# Mutating an antibody against a STAS domain protein

A lone phenylalanine sits in a loop beside a helical surface rich in isoleucine and valine, with polar and charged residues nearby. This is the site on the target, a STAS domain-containing protein from a Leptospiraceae bacterium. The binder is an antibody Fv, made of heavy-chain and light-chain variable domains.

Target sequence: MGEDFKLSIEYEKDGTIPVIYLEGEITSEADEDISSAYSSIPSELKKKVVIEFSKTMYINSAGIATLIGLITKASEAQGKIEFSGLNSHFKKVMDIVGLADFVVIHDSLEQALEN

Starting design: VH: QVQLVQSGAEVKKPGSSVKVSCKASGGDSNIQILGWVRQAPGQGLEWVGSVMIGLGKPNYARKFQGRVTITADKSSNIAYMELTSLRFEDTAVYYCAREPVSPSSDDSGGWVRQIDVWGQGTTVTVSS VL: QSALTQPPSASGSPGQSVTISCTGTYNDVEDFEFVSWYQQHAGKVPKLMIFENSQRPSGVPDRFSGSKSGNTASLTVSGLQAEDEADYYCSSYVLSLKSFVFGGGTKLTVL

The predicted pose of the binder on its target:
């Protein structure tokens, strides 16, 4: 059993940008929590949703499949998913998987919030 | 348990186009990337390109850029490869292949992308 | 340029061991990290024999083994049997190209 998965949502930039913070291990057990968090965001705020990975310790194929599902769902709602807080290892993972072509990857949360 | 079933053989004239389909079934719900590999008579294996089902953006080998279009239909789990401006040298068997992506089984923390399951192949013959 | 080079042929007598090499050049130090090997009998579809340099899928006999040292991967077939006569291809995903690359193939003949 890996580290416990935790999720929180904060509405940053004066409540205009939802940020989903993911801690620990992103596996099949995290799918419902991540999907529910995204669904809880008011539709008018889904134009830009940031997923923050600074405290993420591990992601497997099921975790990546969940992220693909979110990107697809956001695209259907004419919204965007963007990433921040990826270390160099996880940036390489996003390249190998092919997700780097579908999301903006910011060097920092600060940069994600400025755009 | 994953099976890849491809459309039937095609005979085409030079300058025309061919579209081959590949239906994936029996797999799990993880990342699904379907690729295409061809083999001309008496020759080796040559990767053409791939597409991620769900997101739909393909990658192509440089040799095929501009002539190939690879697409996918998420609802039916079918990928398509269309090759245009056919030449005699495009005569080949075109294989659909599954490209799983997962953490490596060693302790390196690396991620592996590989080809594990092959379709039965679709023979495309370009003949005048 | 990124390429995987294999000898065009290899041979051995029944019961012997044969090693097929697969040597890569690469444009980035992280290219060719993981190599797979495929067996293809005449007229048949390729079959995965080795993945992640040295791992065997279920159902592949343990007389097939793989290793990698630097930019050279090796497939070793020990205890050669007549049914091992086939073409063998190495392959790797090359991140800098966002593409798979195959070696040219090695025809293994069992004498």
């Amino acid at each position: 059993m890996g580290e416990d998965f935790k999720l929180s949502i904060e509405y940053e930039k004066d409540g205009t940008i939802p940020v989903i913070y993911l801690e620990g291990e992103i596996t099949s057990e995290a799918d419902e929590d991540i999907s529910s968090a995204y669904s809880s965001i008011p539709s008018e705020l889904k134009k830009k949703v940031v997923i923050e990975f600074s405290k993420t310790m591990y992601i497997n194929s099921a975790g990546i499949a969940t992220l693909i599902g979110l990107i697809t769902k956001a695209s259907e709602a004419q919204g965007k998913i963007e990433f921040s807080g990826l270390n160099s290892h996880f940036k390489k993972v996003m390249d190998i998987v092919g997700l780097a072509d579908f999301v903006v990857i910011h060097d920092s949360l600060e940069q994600a919030l400025e755009n | 348990q994953v099976q890849l079933v491809q459309s039937g053989a095609e005979v085409k004239k030079p300058g025309s186009s061919v579209k081959v389909s590949c239906k994936a079934s029996g797999g799990d719900s993880n990342i699904q990337i379907l690729g295409w590999v061809r083999q001309a008579p008496g020759q080796g294996l040559e990767w053409v390109g791939s597409v991620m089902i769900g997101l739909g953006k393909p990658n192509y080998a440089r040799k095929f850029q501009g002539r190939v279009t690879i697409t996918a239909d998420k609802s039916s789990n079918i990928a398509y490869m269309e090759l245009t401006s056919l030449r005699f040298e495009d005569t080949a068997v075109y294989y659909c292949a599954r490209e799983p992506v997962s953490p490596s089984s060693d302790d390196s923390g690396g991620w592996v992308r590989q080809i594990d399951v092959w379709g039965q192949g679709t023979t495309v013959t370009v003949s005048s | 340029q990124s390429a995987l080079t294999q000898p065009p042929s290899a041979s051995g007598s029944p019961g012997q061991s044969v090693t097929i090499s697969c040597t890569g050049t690469y444009n980035d130090v992280e290219d060719f990290e993981f190599v797979s090997w495929y067996q293809q009998h005449a007229g048949k579809v390729p079959k995965l024999m080795i993945f992640e340099n040295s791992q065997r899928p279920s159902g592949v006999p343990d007389r097939f083994s793989g290793s990698k040292s630097g930019n050279t991967a090796s497939l070793t077939v020990s205890g050669l049997q007549a049914e091992d006569e086939a073409d063998y291809y190495c392959s790797s995903y090359v991140l800098s190209l966002k593409s798979f690359v195959f070696g040219g193939g090695t025809k293994l003949t069992v004498l």

Numbering is sequential along each chain. All structures are computed, and each outcome comes from comparing predicted interfaces, not from measurement.

## Trial 1: Isoleucine in place of light-chain Tyr93

This CDR-L3 mutation is predicted to impair binding and is dropped. The tyrosine grazes target Ile96, whereas isoleucine finds no lasting contact. Heavy-chain Met52 gains target Gly98 and Leu99, but heavy-chain Ile31 leaves target Ile68. The ring may supply reach that a shorter side chain lacks.

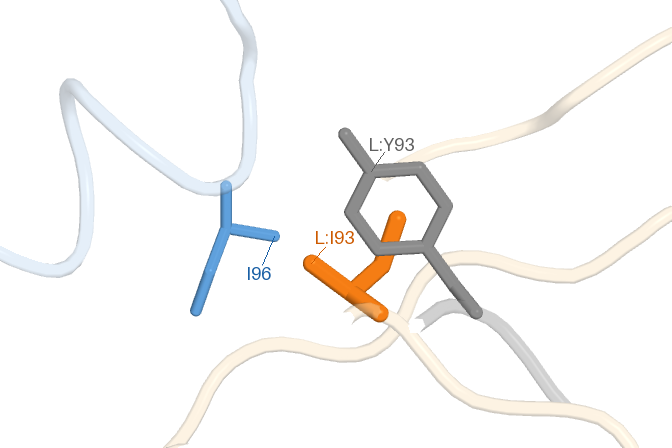
Isoleucine (new, orange) replaces light-chain Tyr93 (old, gray), shown with target Ile96 (blue). Dashes in these pictures mark polar contacts in a single prediction; the text follows the consensus of the predictions, so the two can differ.

## Trial 2: Tyrosines in place of heavy-chain Gly54 and Lys57, glycine in place of Pro103

The calculation strongly disfavors this set, so the starting design remains the current lead. In CDR-H2, Tyr54 meets target Ile68, and position 57 trades target Phe102 for Val97 and Gly98. In CDR-H3, Gly103 forms a backbone-to-backbone hydrogen bond with target Ile59. However, the antibody shifts, and heavy-chain Ile31 loses target Ser61 and Ile64. The new contacts apparently do not repay the disruption.

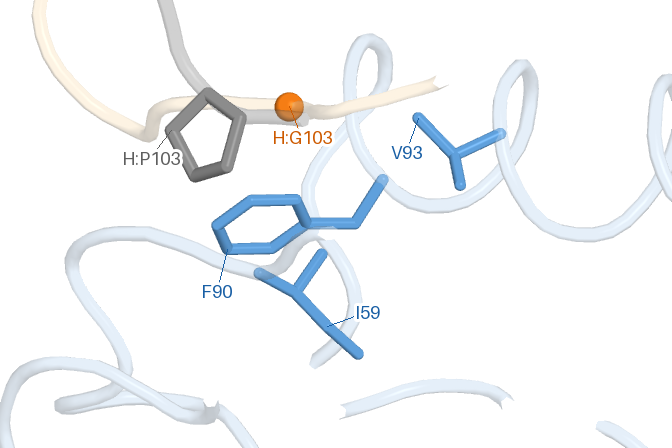
Glycine replaces heavy-chain Pro103, shown with target Ile59, Phe90 and Val93 and the old binder laid onto the new pose.

## Trial 3: Tyrosine in place of heavy-chain Met52

Predicted binding is essentially unchanged, and methionine stays. The CDR-H2 tyrosine keeps target Ile68, adds Val97 and hydrogen-bonds to that valine's backbone. Meanwhile heavy-chain Asn30 and Ile31 leave target Ser61 for Ala65, so gains and losses may cancel.

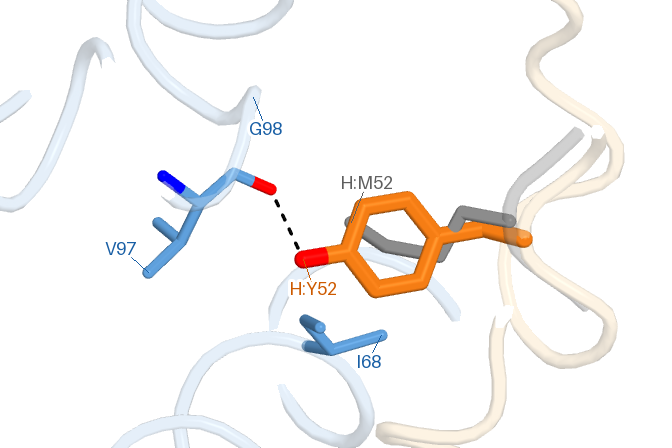
Tyrosine replaces heavy-chain Met52, shown with target Ile68, Val97 and Gly98.

## Trial 4: Asparagine in place of heavy-chain Ser29, serine in place of Gly109, tyrosine in place of light-chain Leu95

Together these are expected to hurt, and none is kept. Position 29 in CDR-H1 has no stable target contact in either form. Light-chain Tyr95 retains the leucine's partners and adds a hydrogen bond to target Asp95. In CDR-H3, Ser109 loses the backbone hydrogen bond that glycine makes to target His89. Glycine may permit a loop shape that serine resists, though this trial cannot isolate that effect.

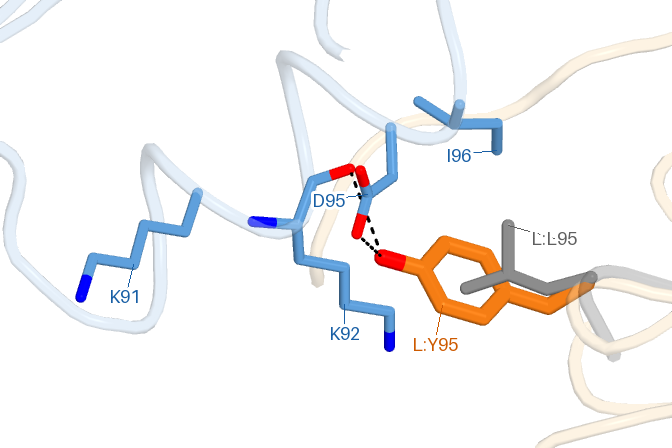
Tyrosine replaces light-chain Leu95, shown with target Lys92, Asp95 and Ile96.

## Trial 5: Alanine in place of heavy-chain Lys57

This CDR-H2 mutation is predicted to improve binding, and the variant becomes the current lead. Both residues rest against target Phe102. Heavy-chain Met52 gains target Gly98, while heavy-chain Leu55 loses target Phe102 and light-chain Glu33 loses its salt bridge to target Lys92. The contacts alone do not explain the gain, but a small nonpolar group may suit the phenylalanine's surroundings better than a long, charged one.

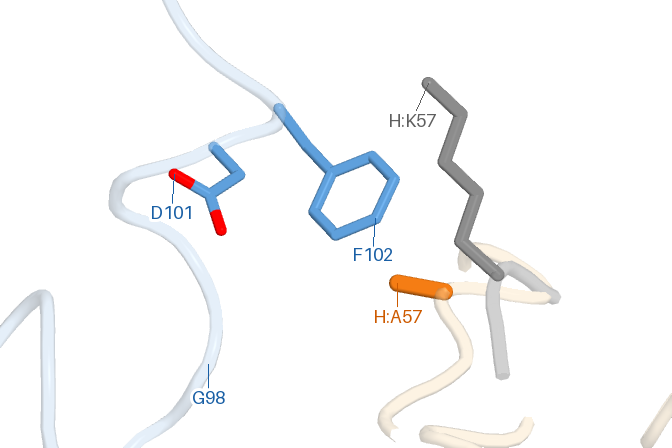
Alanine replaces heavy-chain Lys57, shown with target Gly98, Asp101 and Phe102.

## Trial 6: Serine in place of heavy-chain Trp111

Predicted binding is far weaker, so tryptophan stays. Its broad ring extends from CDR-H3 across target Ile59, Asn60, Ser61, Ile64, Val93 and Val97. Serine reaches only target Val93 and Ile96, probably leaving much of this nonpolar surface poorly covered. New contacts from heavy-chain Gln32 do not compensate.

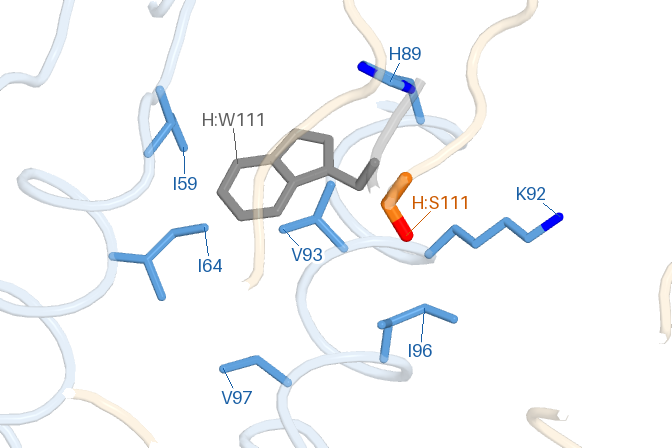
Serine replaces heavy-chain Trp111, shown with target Ile59, Ile64, Val93, Ile96 and Val97.

## Trial 7: Glutamate in place of heavy-chain Ile31

This CDR-H1 mutation is predicted to be harmless but brings no gain, and it is not kept. Isoleucine lies against target Ser61, Ile64, Ile68 and Val97, while glutamate meets only Ala65. Heavy-chain Asn30 picks up target Ala65 and Ile68, including a hydrogen bond to the alanine's backbone, which may offset the lost packing.

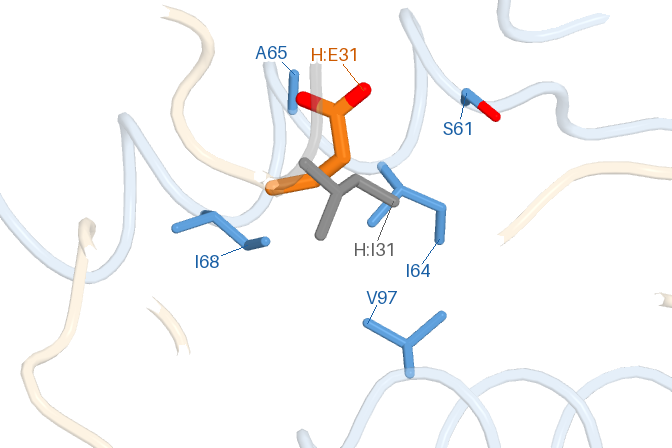
Glutamate replaces heavy-chain Ile31, shown with target Ser61, Ile64, Ala65, Ile68 and Val97.

## Trial 8: Valine in place of heavy-chain Ile33, glutamine in place of Ser102, threonine in place of Arg113

This combination is predicted to be very harmful and is discarded. Ile33 in CDR-H1 and Ser102 in CDR-H3 only brush the target, but Arg113, also in CDR-H3, lies against target Ile96 and hydrogen-bonds to its backbone. None of the replacements holds a contact, and heavy-chain Val101 loses its hydrogen bond to target Ser61. Losing the arginine is a plausible cause, though it is not tested alone.

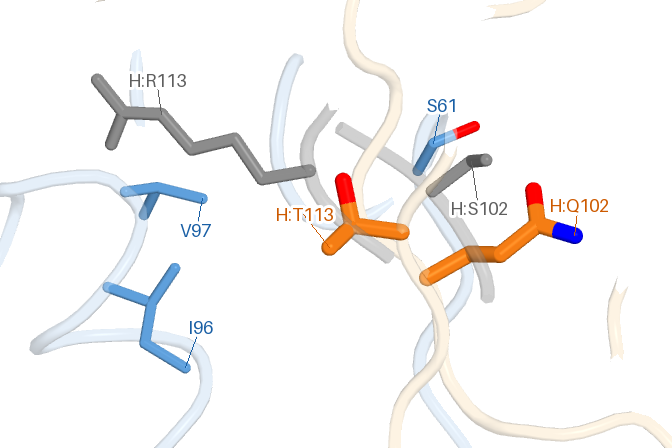
Threonine and glutamine replace heavy-chain Arg113 and Ser102, shown with target Ser61, Ile96 and Val97.

## Trial 9: Leucine in place of heavy-chain Ile31, glycine in place of Ser102, valine in place of Gly110

The calculation favors this set, and all three enter the current lead. Leu31 keeps target Ser61, Ile64 and Ile68 and exchanges Val97 for Ala65. In CDR-H3, Gly102 still skims target Ser61, and position 110 still has no firm partner. Heavy-chain Asn30 gains a hydrogen bond to the backbone of target Ala65, and heavy-chain Val101 gains target Ile96. The benefit may come from better-seated loops, but no single mutation can be credited.

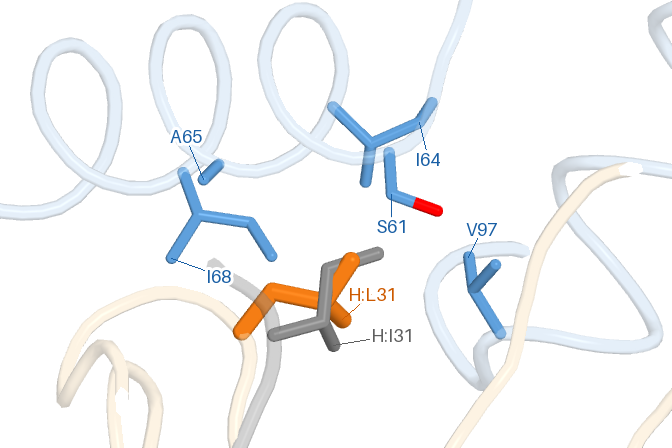
Leucine replaces heavy-chain Ile31, shown with target Ser61, Ile64, Ala65, Ile68 and Val97.

## Trial 10: Leucine in place of heavy-chain Met52, alanine in place of Gly54, aspartate in place of Gly102

Predicted binding is stronger, and all three are carried forward. Leu52 holds target Ile68 but gives up Gly98 and Leu99. Ala54 lacks the glycine's backbone hydrogen bond to target Thr72. In return, Asp102 hydrogen-bonds to target Ser61, and heavy-chain Leu31 reaches target Val97. A carboxylate is a good partner for serine, so that bond may contribute, although the effects cannot be separated.

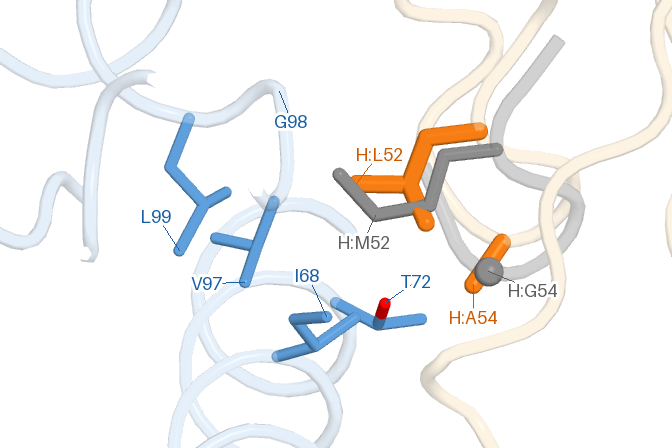
Leucine and alanine replace heavy-chain Met52 and Gly54, shown with target Ile68, Thr72, Gly98 and Leu99.

## Trial 11: Valine in place of light-chain Leu95

This CDR-L3 mutation is expected neither to help nor to hurt, and leucine stays. Leucine sits against target Lys92, Asp95 and Ile96, whereas the shorter valine just reaches Asp95. Packing at this partly charged patch seems to contribute little.

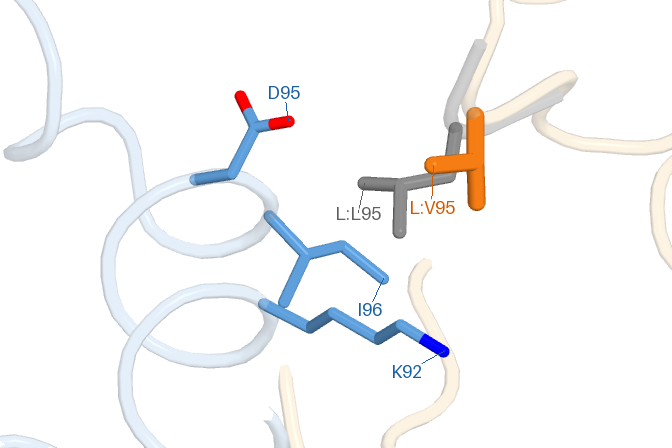
Valine replaces light-chain Leu95, shown with target Lys92, Asp95 and Ile96.

## Trial 12: Serine in place of heavy-chain Leu55, leucine in place of Pro103, phenylalanine in place of Arg113

These mutations are predicted to impair binding severely and are dropped. In the current lead, Leu55 in CDR-H2 covers target Ile68, Ile71, Thr72 and Phe102, Pro103 grazes target Asn60 and Ser61, and Arg113 bonds to the backbone of target Ile96. The variant cannot be placed reliably, so its contacts are unknown. On chemical grounds, serine offers little nonpolar surface and a phenyl ring cannot supply arginine's hydrogen bond.

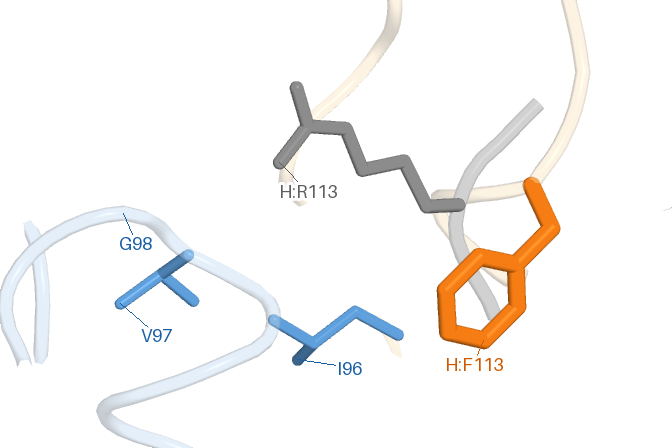
Phenylalanine replaces heavy-chain Arg113, shown with target Ile96, Val97 and Gly98 and the variant laid onto the earlier design's pose.

## Trial 13: Valine in place of light-chain Glu30

Predicted binding is about the same, and the current lead stands. The CDR-L1 glutamate forms a salt bridge with target Lys92, while valine makes no persistent contact. The bridge appears dispensable, perhaps because water competes for both charges.

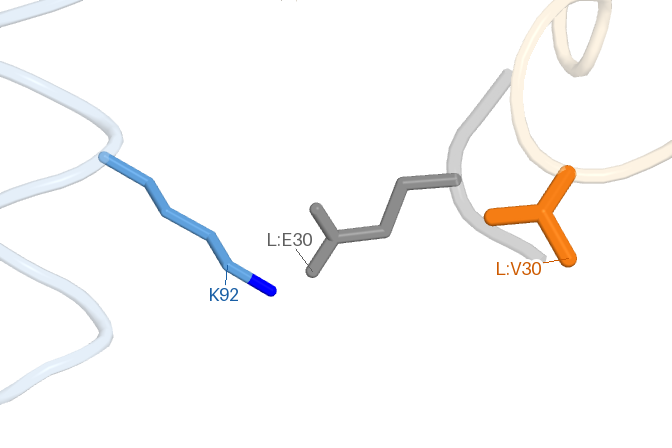
Valine replaces light-chain Glu30, shown with target Lys92.

## Trial 14: Isoleucines in place of heavy-chain Ala54 and Val112, serine in place of Gly109

This set is strongly disfavored by the calculation and is not kept. Ile54, like alanine, only brushes target Ile68 and Thr72. In CDR-H3, positions 109 and 112 lose their faint contacts with target His89 and Ile96. The antibody shifts, and heavy-chain Asn30 loses target Ala65 and Ile68. Each mutation adds bulk, which may disturb how the loops sit.

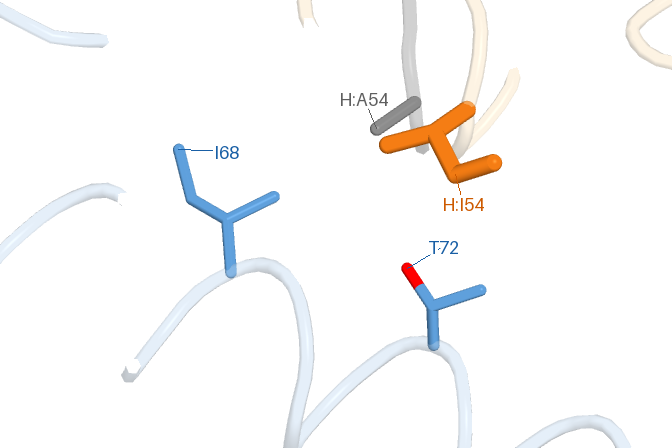
Isoleucine replaces heavy-chain Ala54, shown with target Ile68 and Thr72.

## Trial 15: Threonine in place of heavy-chain Leu55, valine in place of Ala57, glutamine in place of Arg113

Predicted binding is much weaker, leaving the current lead unchanged. Thr55 retains only target Phe102, while Val57 adds target Gly98. Gln113 still meets target Ile96 but makes no hydrogen bond to it. The antibody moves, and heavy-chain Asn30 again loses its hold. Reduced packing at 55 and the missing bond at 113 are both plausible contributors.

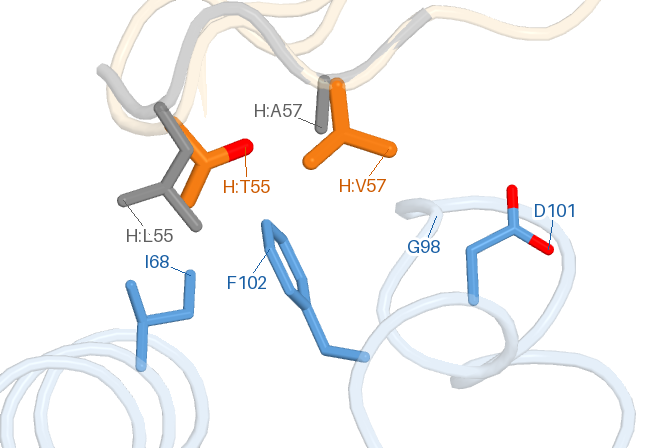
Threonine and valine replace heavy-chain Leu55 and Ala57, shown with target Ile68, Gly98 and Phe102 and the old binder laid onto the new pose.

## Trial 16: Leucine in place of heavy-chain Ala54, serine in place of Leu55, leucine in place of light-chain Tyr93

This combination is expected to hurt greatly and is discarded. Leu54 gains packing against target Ala65 and Ile68, while heavy-chain Asn30 loses those same partners, suggesting competition for space. Ser55 keeps only a glancing contact with target Ile68. Light-chain Leu93 preserves the tyrosine's contact with target Ile96, so the CDR-H2 mutations are the likelier cause.

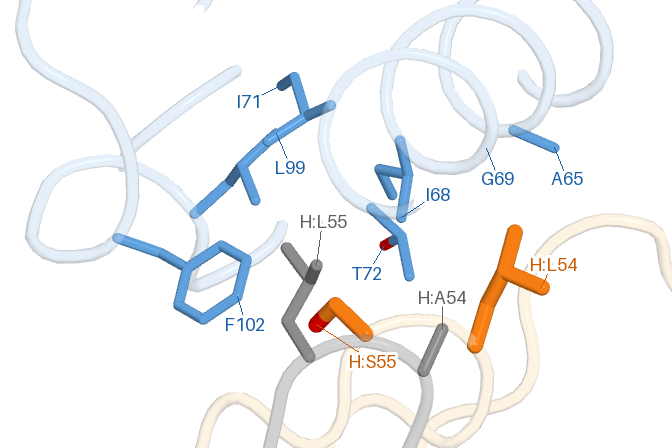
Serine and leucine replace heavy-chain Leu55 and Ala54, shown with target Ala65, Ile68, Ile71, Thr72 and Phe102.

## The resulting design

The best design is that of trial 10, with predicted binding far stronger than at the start and a confidently modelled interface. It carries heavy-chain Leu31, Leu52, Ala54, Ala57, Asp102 and Val110, with the light chain unchanged.

Final design: VH: QVQLVQSGAEVKKPGSSVKVSCKASGGDSNLQILGWVRQAPGQGLEWVGSVLIALGAPNYARKFQGRVTITADKSSNIAYMELTSLRFEDTAVYYCAREPVDPSSDDSGVWVRQIDVWGQGTTVTVSS VL: QSALTQPPSASGSPGQSVTISCTGTYNDVEDFEFVSWYQQHAGKVPKLMIFENSQRPSGVPDRFSGSKSGNTASLTVSGLQAEDEADYYCSSYVLSLKSFVFGGGTKLTVL

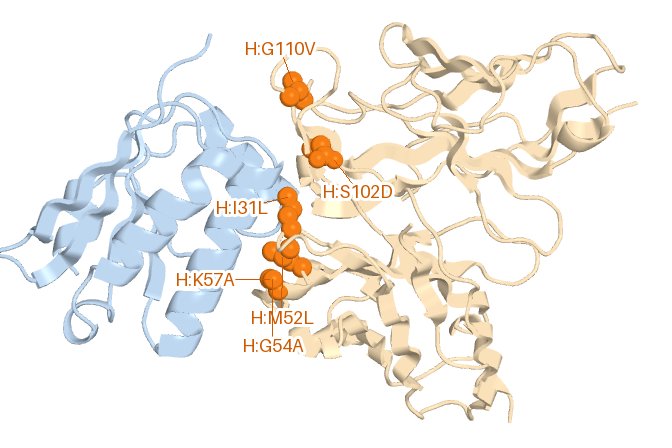
The whole final complex shows the target in pale blue, the binder in pale orange and side chains that differ from the start as orange spheres.

## What this target wants from a binder

The predictions favor nonpolar coverage of the target's helices, mainly by the heavy chain. The clearest case is the large aromatic Trp111 over target Ile64, Val93 and Val97. Heavy-chain leucines at 31, 52 and 55 surround target Ile68, with 31 and 52 tolerating other side chains. Beside target Phe102, alanine is preferred to lysine at heavy-chain 57.

The favored design also has hydrogen bonds from heavy-chain Arg113 and Asn30 to the backbones of target Ile96 and Ala65, and from heavy-chain Val101 and Asp102 to target Ser61. Light-chain Tyr93 is preferred to isoleucine, while light-chain Glu30 and Leu95 each accept valine at little predicted cost.

The calculations argue against shrinking heavy-chain Trp111 to serine. They also disfavor heavy-chain variants with a small polar residue at 55, a bulky one at 54, serine at 109 or a replacement for Arg113, although those mutations are tested only in combinations.